Tuning a minibinder against a Brevibacterium DUF3102 protein

The target is a DUF3102 domain-containing protein from Brevibacterium.

Target sequence: MNEIIQAEVIRTGPEWASIIRNDLSRAVEGIVSAGQHLAQAKAEVGHGEWGPMLRGIGISQQHAHKLMQISQNEAISNHSCVSDLPRAVTALYELSRIDPDEFKQGMEDGVIHPDMTAQDAKNLGAGSGESSAFDKARKNLSAFEKNATSIADLDQWDQLINEADTTFRRIGGATYLRLKGEQ

Starting binder sequence: SEEERELFYEIMRTRLVLAERQMELLEREVEEGRVERLEEHMGNFERFFERFKQFSGFTDDEDLSFPELAERRERVRRRYERLKRRVRELRG

The predicted pose of the binder on its target:
């Protein structure tokens, strides 16, 4: 095979475009397939084996959840426009969360495209007040972390942490209980 | 929802980063010989660090388990045990 390929390679721009589009489609298909297999593996492995399996393949729990979410989205899992999707998992994840009609329109308008960043995908979905509030909360949490970790005085640190931890426990506890109730 | 799961993760991660930073500050105080209020600051760390256990998201719930964070938390716990031994030696 390889010897023959070297002898034949003079391709037109359109022929190259077809080859490369197919390669890009396979990258997205691989992400979808990984998410589907992760979902199946989670259902099939015994209690307590999921975490060790993820560590063995080098994937965090958060990353695995993103892959599974992407694979459950029918528009992304459909092969018809896969070559026009971004290949970054974070971008695909954000796209998996937008309204299906907005996704379809974005594909048709070219707003969704292979070079789209995760931030572009978030902005596309930002018409939802709920999604925007979530993103703002994440940004505020990150900013708090950065500012807090620059404090060197333990008296100031202790005061700040005591105030912040009450909030973290309240929000984390409420979120945890809602997640358990979804099970 | 997946957003709620991400929020829970980010809260747990942030609390861990804060515990790691608090440990760095305590270690610096010991290194520099500033022991005047060290026991008070260690007590504050212990209270903050123990409150992680109120939400078992690190080890007991497969859907909310974050082994990367649990491993980092265990490293902080070991650092703190070592710090306690160093402080006891300084007081002796």
């Amino acid at each position: 095979m390889n010897e023959i390929i070297q002898a034949e390679v003079i391709r037109t721009g359109p022929e190259w475009a077809s080859i490369i589009r197919n390669d890009l489609s396979r990258a997205v298909e691989g992400i979808v397939s990984a998410g589907q297999h992760l979902a199946q593996a989670k259902a099939e492995v015994g209690h307590g084996e999921w975490g060790p399996m993820l560590r063995g393949i080098g994937i965090s729990q958060q990353h695995a959840h993103k892959l599974m979410q992407i694979s459950q989205n029918e528009a992304i899992s459909n092969h018809s426009c896969v070559s026009d999707l971004p290949r970054a998992v974070t971008a695909l994840y954000e796209l998996s969360r937008i309204d299906p009609d907005e996704f379809k329109q974005g594909m048709e308008d070219g707003v969704i495209h292979p070079d789209m960043t995760a931030q572009d995908a978030k902005n596309l979905g930002a018409g939802s007040g709920e999604s925007s509030a979530f993103d703002k909360a994440r940004k505020n949490l990150s900013a708090f972390e950065k500012n807090a970790t620059s404090i060197a005085d333990l008296d100031q640190w202790d005061q700040l942490i005591n105030e912040a931890d009450t909030t973290f426990r309240r929000i984390g506890g409420a979120t945890y209980l809602r997640l358990k109730g979804e099970q | 929802s997946e957003e709620e799961r991400e929020l829970f993760y980010e809260i747990m991660r942030t609390r861990l980063v804060l515990a790691e930073r608090q440990m760095e500050l305590l270690e610096r105080e010991v290194e520099e010989g500033r022991v005047e209020r060290l026991e008070e600051h260690m007590g504050n760390f212990e209270r903050f660090f123990e409150r992680f256990k109120q939400f078992s998201g690190f080890t007991d719930d497969e859907d909310l388990s974050f082994p990367e964070l649990a491993e980092r938390r265990e490293r902080v716990r070991r650092r703190y045990e070592r710090l306690k031994r160093r402080v006891r030696e300084l007081r002796g």

Every structure and every effect on binding described here is computed rather than measured.

The I11T+R28K mutant is predicted to bind more weakly than the starting sequence. Ile11, in the binder's first helix, rests against the target's Phe168 and Ile171, while the smaller, more polar threonine reaches only Ile171. Position 28 makes no steady contact as either arginine or lysine here, so the lost hydrophobic packing is the likelier cause.

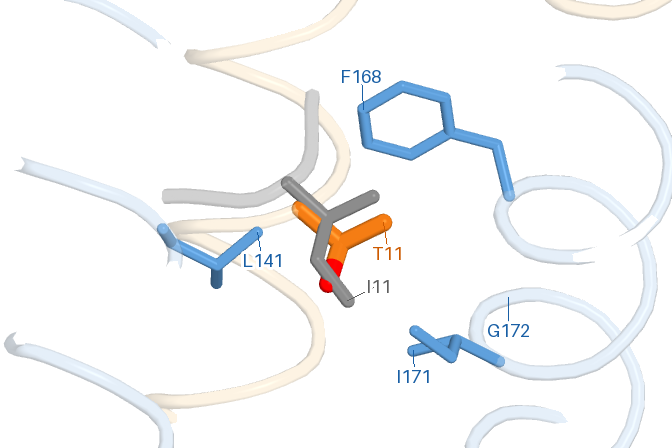
I11T near the target's Phe168 and Ile171, with the old side chain in gray, the new one in orange and target residues in blue. Only one of the repeated predictions is pictured each time, with dashes for its possible hydrogen bonds; the text goes by what most predictions agree on, which may be fewer bonds.

Against the starting sequence, E4D+R51S is predicted to make a better binder. The shorter Asp4 keeps the salt bridge to the target's Arg178 and adds contact with Thr175. In the second helix, Arg51 pairs with the target's Asp165 but also sits close to the positive Arg169. Serine hydrogen bonds to Asp165 without that repulsion. Either mutation could be responsible, and both enter the parent sequence, the best design so far.

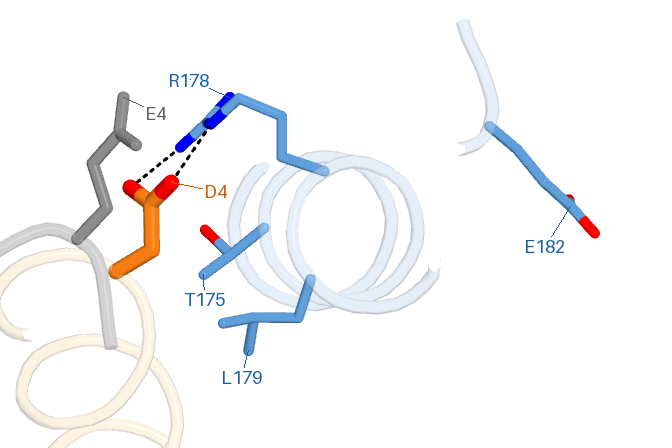
E4D beside the target's Thr175, Arg178, Leu179 and Glu182.

The I11E+L18P mutant shows far poorer predicted binding. In the parent sequence, these two first-helix residues cover a hydrophobic stretch of the target that includes Phe144, Trp157, Ile161, Phe168 and Ile171. The mutant cannot be placed on the target with confidence, so its contacts are unknown. A charge on a greasy surface and a proline in mid-helix are both plausible causes.

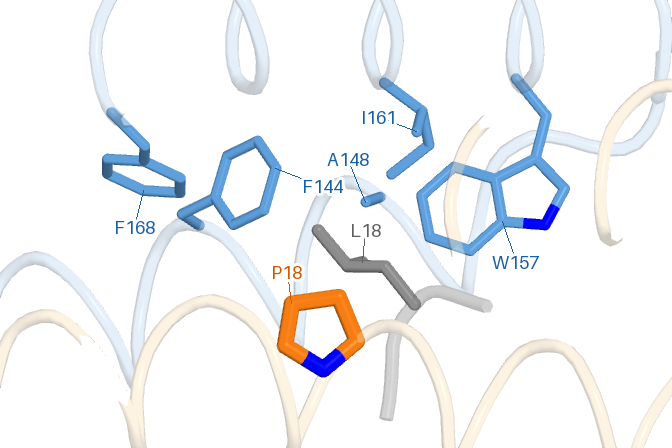
L18P with the target's Phe144, Trp157, Ile161 and Phe168.

F55T+G57A is predicted to bind about as well as the parent sequence, which stays in place. Phe55, in the second helix, lies against the target's Gly173, and threonine gives up that contact. Position 57 has no lasting contact before or after. The aromatic ring at 55 appears dispensable.

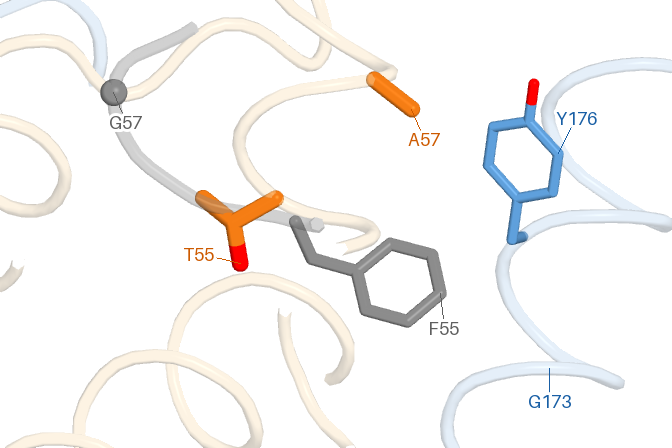
F55T+G57A near the target's Gly173 and Tyr176.

R15K+F48Y is expected to leave the binder poorer. Lys15 in the first helix keeps arginine's salt bridge to the target's Asp165 and its contact with Phe168. Tyr48 in the second helix meets the target's Ile161 and Asp165, just as phenylalanine does. These local contacts don't explain the drop, although the binder's Glu3 does lose its salt bridge to the target's Arg97 farther away.

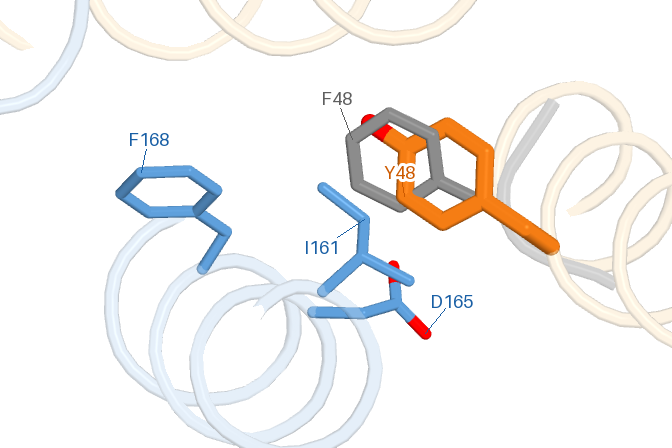
F48Y against the target's Ile161, Asp165 and Phe168.

The R28V+S65N mutant shows essentially unchanged predicted binding and is not kept. In the current parent sequence, Arg28 hydrogen bonds to the backbone of the target's Ala152, which valine cannot do. Loop position 65 only grazes the target's Gln61 as either serine or asparagine. Neither site seems to contribute much.

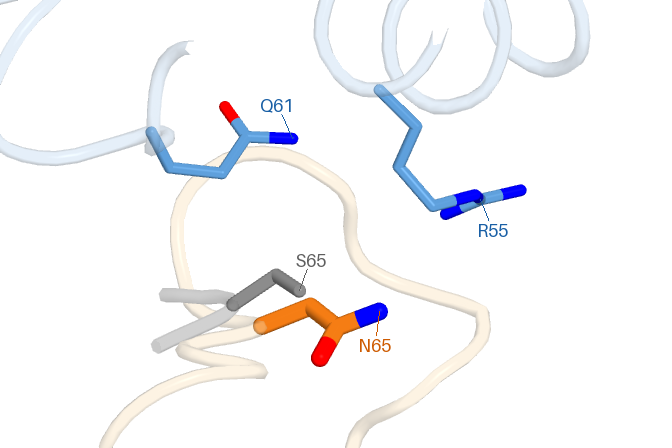
S65N near the target's Arg55 and Gln61.

E2N+L7F is also computed to bind much like the parent sequence, and is set aside. Near the start of the first helix, Asn2 loses glutamate's contact with the target's His65. Phe7 keeps leucine's contact with the target's Phe134 and extends to Ala137. There seems to be room for a larger hydrophobic residue at 7, though the pair brings no net benefit.

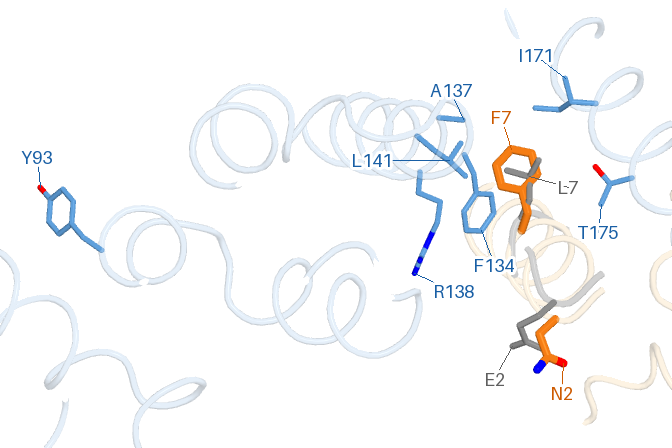
L7F and E2N, with target residues including Tyr93, Phe134 and Ala137.

Against the parent sequence, T14R+R21L is predicted to make a far poorer binder. Arg14 retains threonine's contact with the target's Leu141 and adds a hydrogen bond to Ser142 and a salt bridge to Glu145. Farther along the first helix, Leu21 still touches the target's Thr149 and Trp157, but loses arginine's hydrogen bonds to the backbone of Thr149 and Ile151. That loss may outweigh the new contacts, or a bulky charge at 14 may itself fit badly.

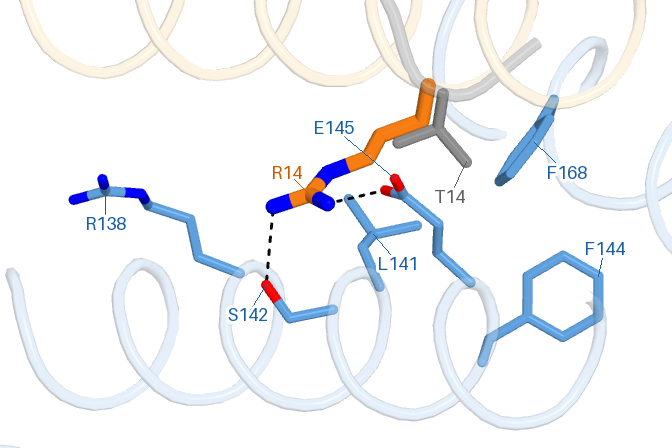
T14R among the target's Leu141, Ser142 and Glu145.

The E6K+E29Q mutant shows poorer predicted binding. The binder's Glu6 hydrogen bonds to the target's Tyr93 and lies against Phe134, whereas lysine holds no steady contact. At the other end of the first helix, Gln29 preserves the contact with the target's Leu154. The charge reversal is the likelier culprit, since the target's Arg97 and Arg138 nearby should favor an acid.

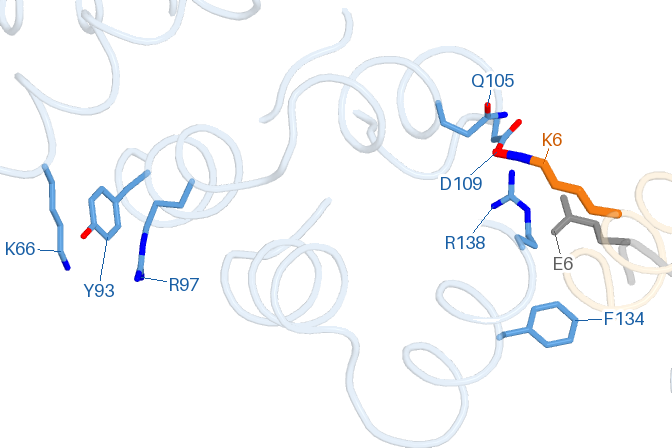
E6K near the target's Tyr93, Arg97, Phe134 and Arg138.

E3A is predicted to bind more weakly than the parent sequence. Alanine still touches the target's Phe134 but cannot form Glu3's salt bridge to Arg97, and the binder's Arg5, Glu6 and Tyr9 lose contacts too. As this mutation comes alone, it suggests that the charge pair helps seat the start of the first helix.

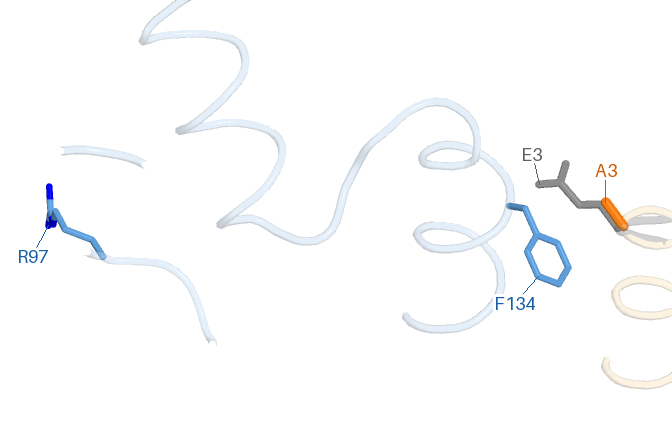
E3A beside the target's Arg97 and Phe134.

R15Y+F58K is predicted to leave the binder better. Tyr15 trades arginine's salt bridge with the target's Asp165 for a hydrogen bond, stays against Phe168 and also reaches Arg169. A neutral ring with a polar tip plausibly suits this mix of aromatic and charged neighbors. In the second helix, Phe58 has no steady contact and Lys58 only brushes the target's Tyr176. Tyrosine looks the likelier contributor, and both mutations join the parent sequence.

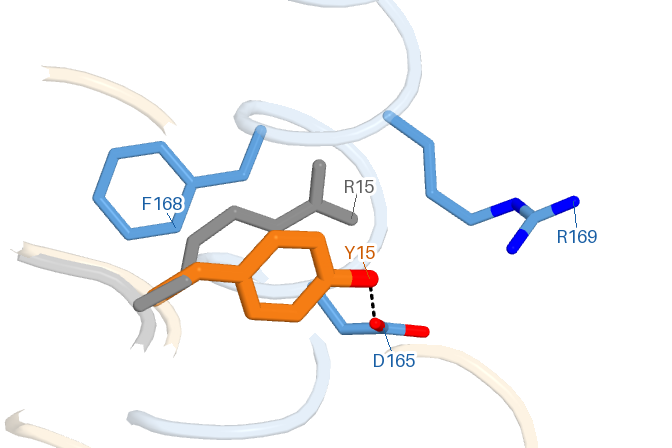
R15Y with the target's Asp165, Phe168 and Arg169.

The Y15F+V17I mutant shows poorer computed binding than this new parent sequence. Phe15 keeps the ring's contacts with the target's Phe168 and Arg169, but has no hydroxyl to offer Asp165. Ile17 meets the target's Glu145 as valine does. This points to the hydrogen bond as useful, though the extra bulk at 17 could also play a part.

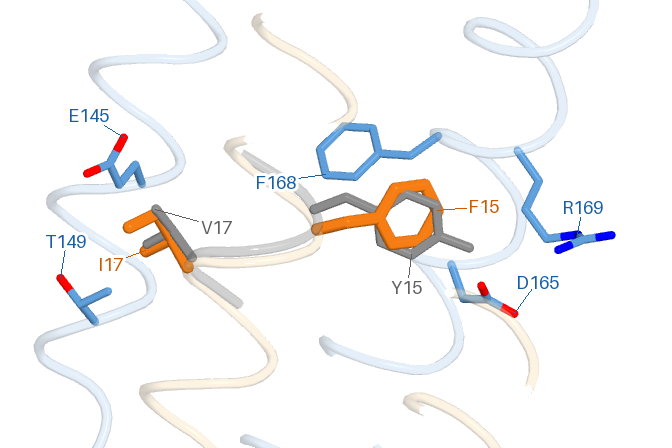
Y15F+V17I with the target's Glu145, Asp165, Phe168 and Arg169.

R21L+L25D is expected to bind more weakly than the parent sequence. Leu21 again forfeits the hydrogen bonds to the target's backbone. One helical turn along, Leu25 nestles among the target's Ala152, Leu154 and Trp157, while aspartate scarcely reaches Trp157. The binder's Leu18, Leu26 and Glu29 also lose contacts, suggesting that this end of the helix loosens.

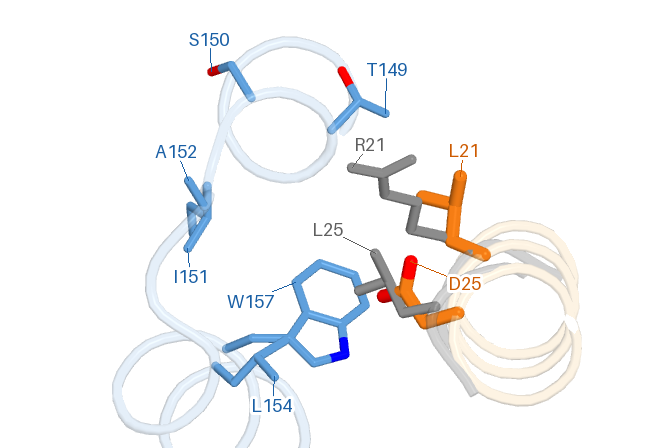
R21L+L25D near the target's Thr149, Ile151, Ala152, Leu154 and Trp157.

Against the parent sequence, R37Q+F48Y is predicted to leave binding about unchanged, and it is not kept. Gln37, in the loop after the first helix, gives up arginine's salt bridge to the target's Asp155, apparently at little cost. Tyr48 again preserves phenylalanine's contacts. Its tolerance here hints that R15K drove the earlier R15K+F48Y loss, although the parent sequence has since changed.

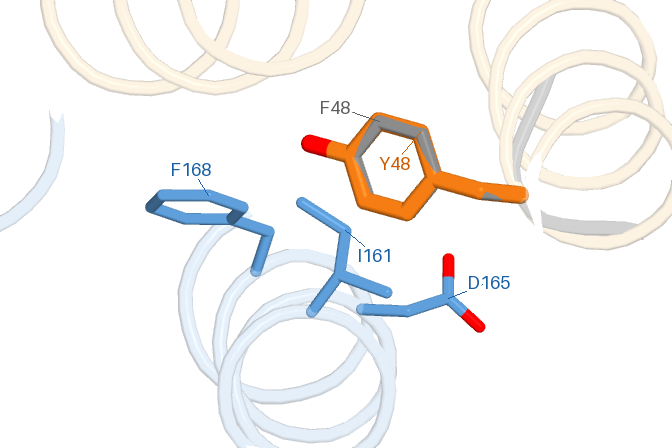
F48Y beside the target's Ile161, Asp165 and Phe168.

The L7A+F55Y mutant shows far poorer predicted binding. The binder's Leu7 spans the target's Phe134 and Thr175, and alanine reaches only Phe134. Tyr55 keeps contact with the target's Gly172 but loses Gly173. Since position 55 accepted threonine earlier, lost hydrophobic bulk at 7 is a reasonable suspect, but the added hydroxyl at 55 cannot be ruled out.

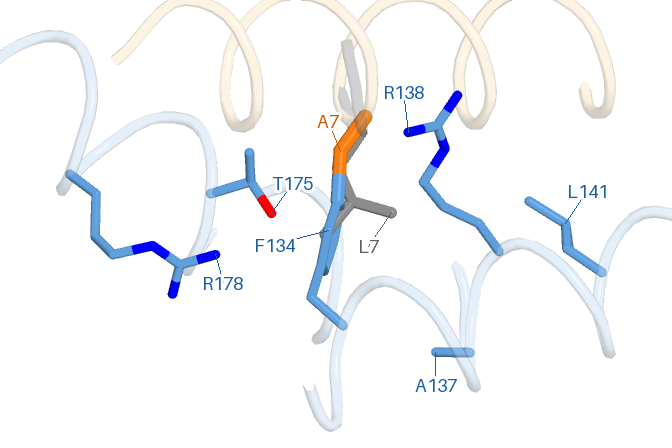
L7A among the target's Phe134, Ala137, Leu141 and Thr175.

D4Y+R37Y is predicted to bind more weakly than the parent sequence. Tyr4 still lies against the target's Arg178 and Leu179 but loses the salt bridge to Arg178. Tyr37 no longer holds the target's Asp155. Glutamine at 37 also lacked that pairing and was tolerated, so the missing acid at 4 is the more likely explanation.

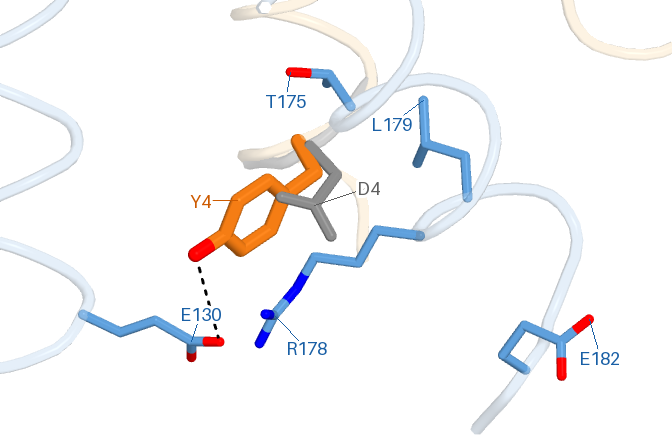
D4Y near the target's Arg178, Leu179 and Glu182.

Against the parent sequence, Q22S is predicted to make a better binder, and it is carried forward. Gln22, in the first helix, simply rests against the target's Trp157, whereas serine forms a hydrogen bond with it. The binder's Thr14 also gains contact with the target's Phe144, while some packing is lost elsewhere. The gain belongs to this one mutation, probably because a short polar side chain fits the edge of the tryptophan better.

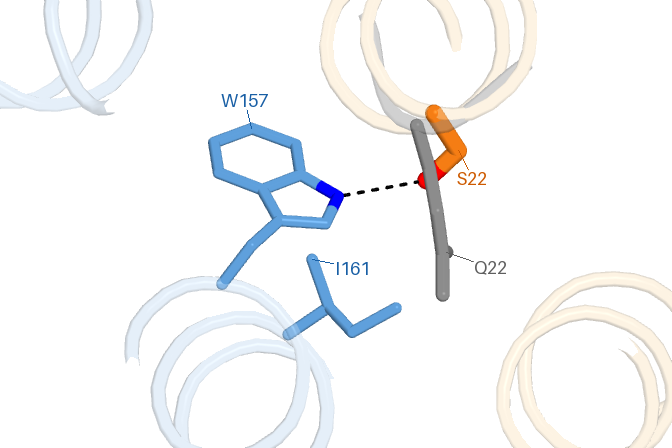
Q22S beside the target's Trp157 and Ile161, with the old binder laid onto the new pose.

The R13Y mutant shows poorer predicted binding. Arg13, in the first helix, forms a salt bridge with the target's Glu145, which tyrosine hardly touches. A new salt bridge between the binder's Glu10 and the target's Arg138 does not make up the difference. Unlike position 15, this site seems to need its positive charge.

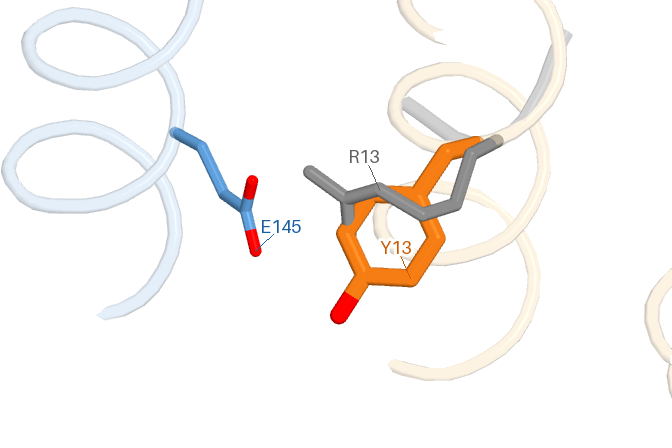
R13Y next to the target's Glu145.

The best design overall carries E4D+R15Y+Q22S+R51S+F58K. It is predicted to bind far better than the starting sequence, with a confidently modelled interface.

Final binder sequence: SEEDRELFYEIMRTYLVLAERSMELLEREVEEGRVERLEEHMGNFERFFESFKQFSGKTDDEDLSFPELAERRERVRRRYERLKRRVRELRG

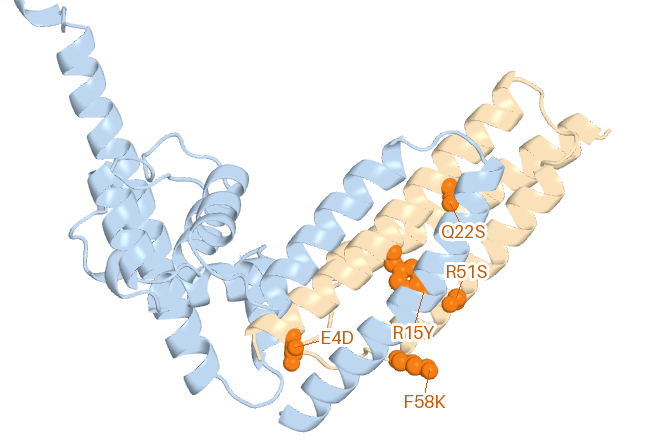
The final complex, with the target in pale blue, the binder in pale orange and the side chains that differ from the start as orange spheres.

For this target, the predictions favor a long first helix with a hydrophobic face. The binder's Leu7, Ile11, Leu18 and Leu25 follow a strip of the target running from Phe134 past Phe168 to Trp157, and mutants that shrink them or add charge there all fare worse, though always alongside another mutation. Phe8 and Phe48 add further packing in the model.

Around that strip, the predictions favor matched polar partners: acids at binder positions 3, 4 and 6 for the target's Arg97, Arg178 and Tyr93, and arginines at 13 and 21 for its Glu145 and the backbone of Thr149 and Ile151. Serine suits position 22 beside the target's Trp157. Where the target's Asp165 adjoins Arg169, the better designs use neutral hydroxyls, Tyr15 and Ser51, in place of arginines.

Binder positions 2, 28, 37, 57 and 65 look more forgiving. The predictions argue against stripping the paired charges at 3, 4, 6 and 13, placing acids on the hydrophobic face, putting proline in the first helix, or accepting a bulky residue at 14 just because it adds contacts.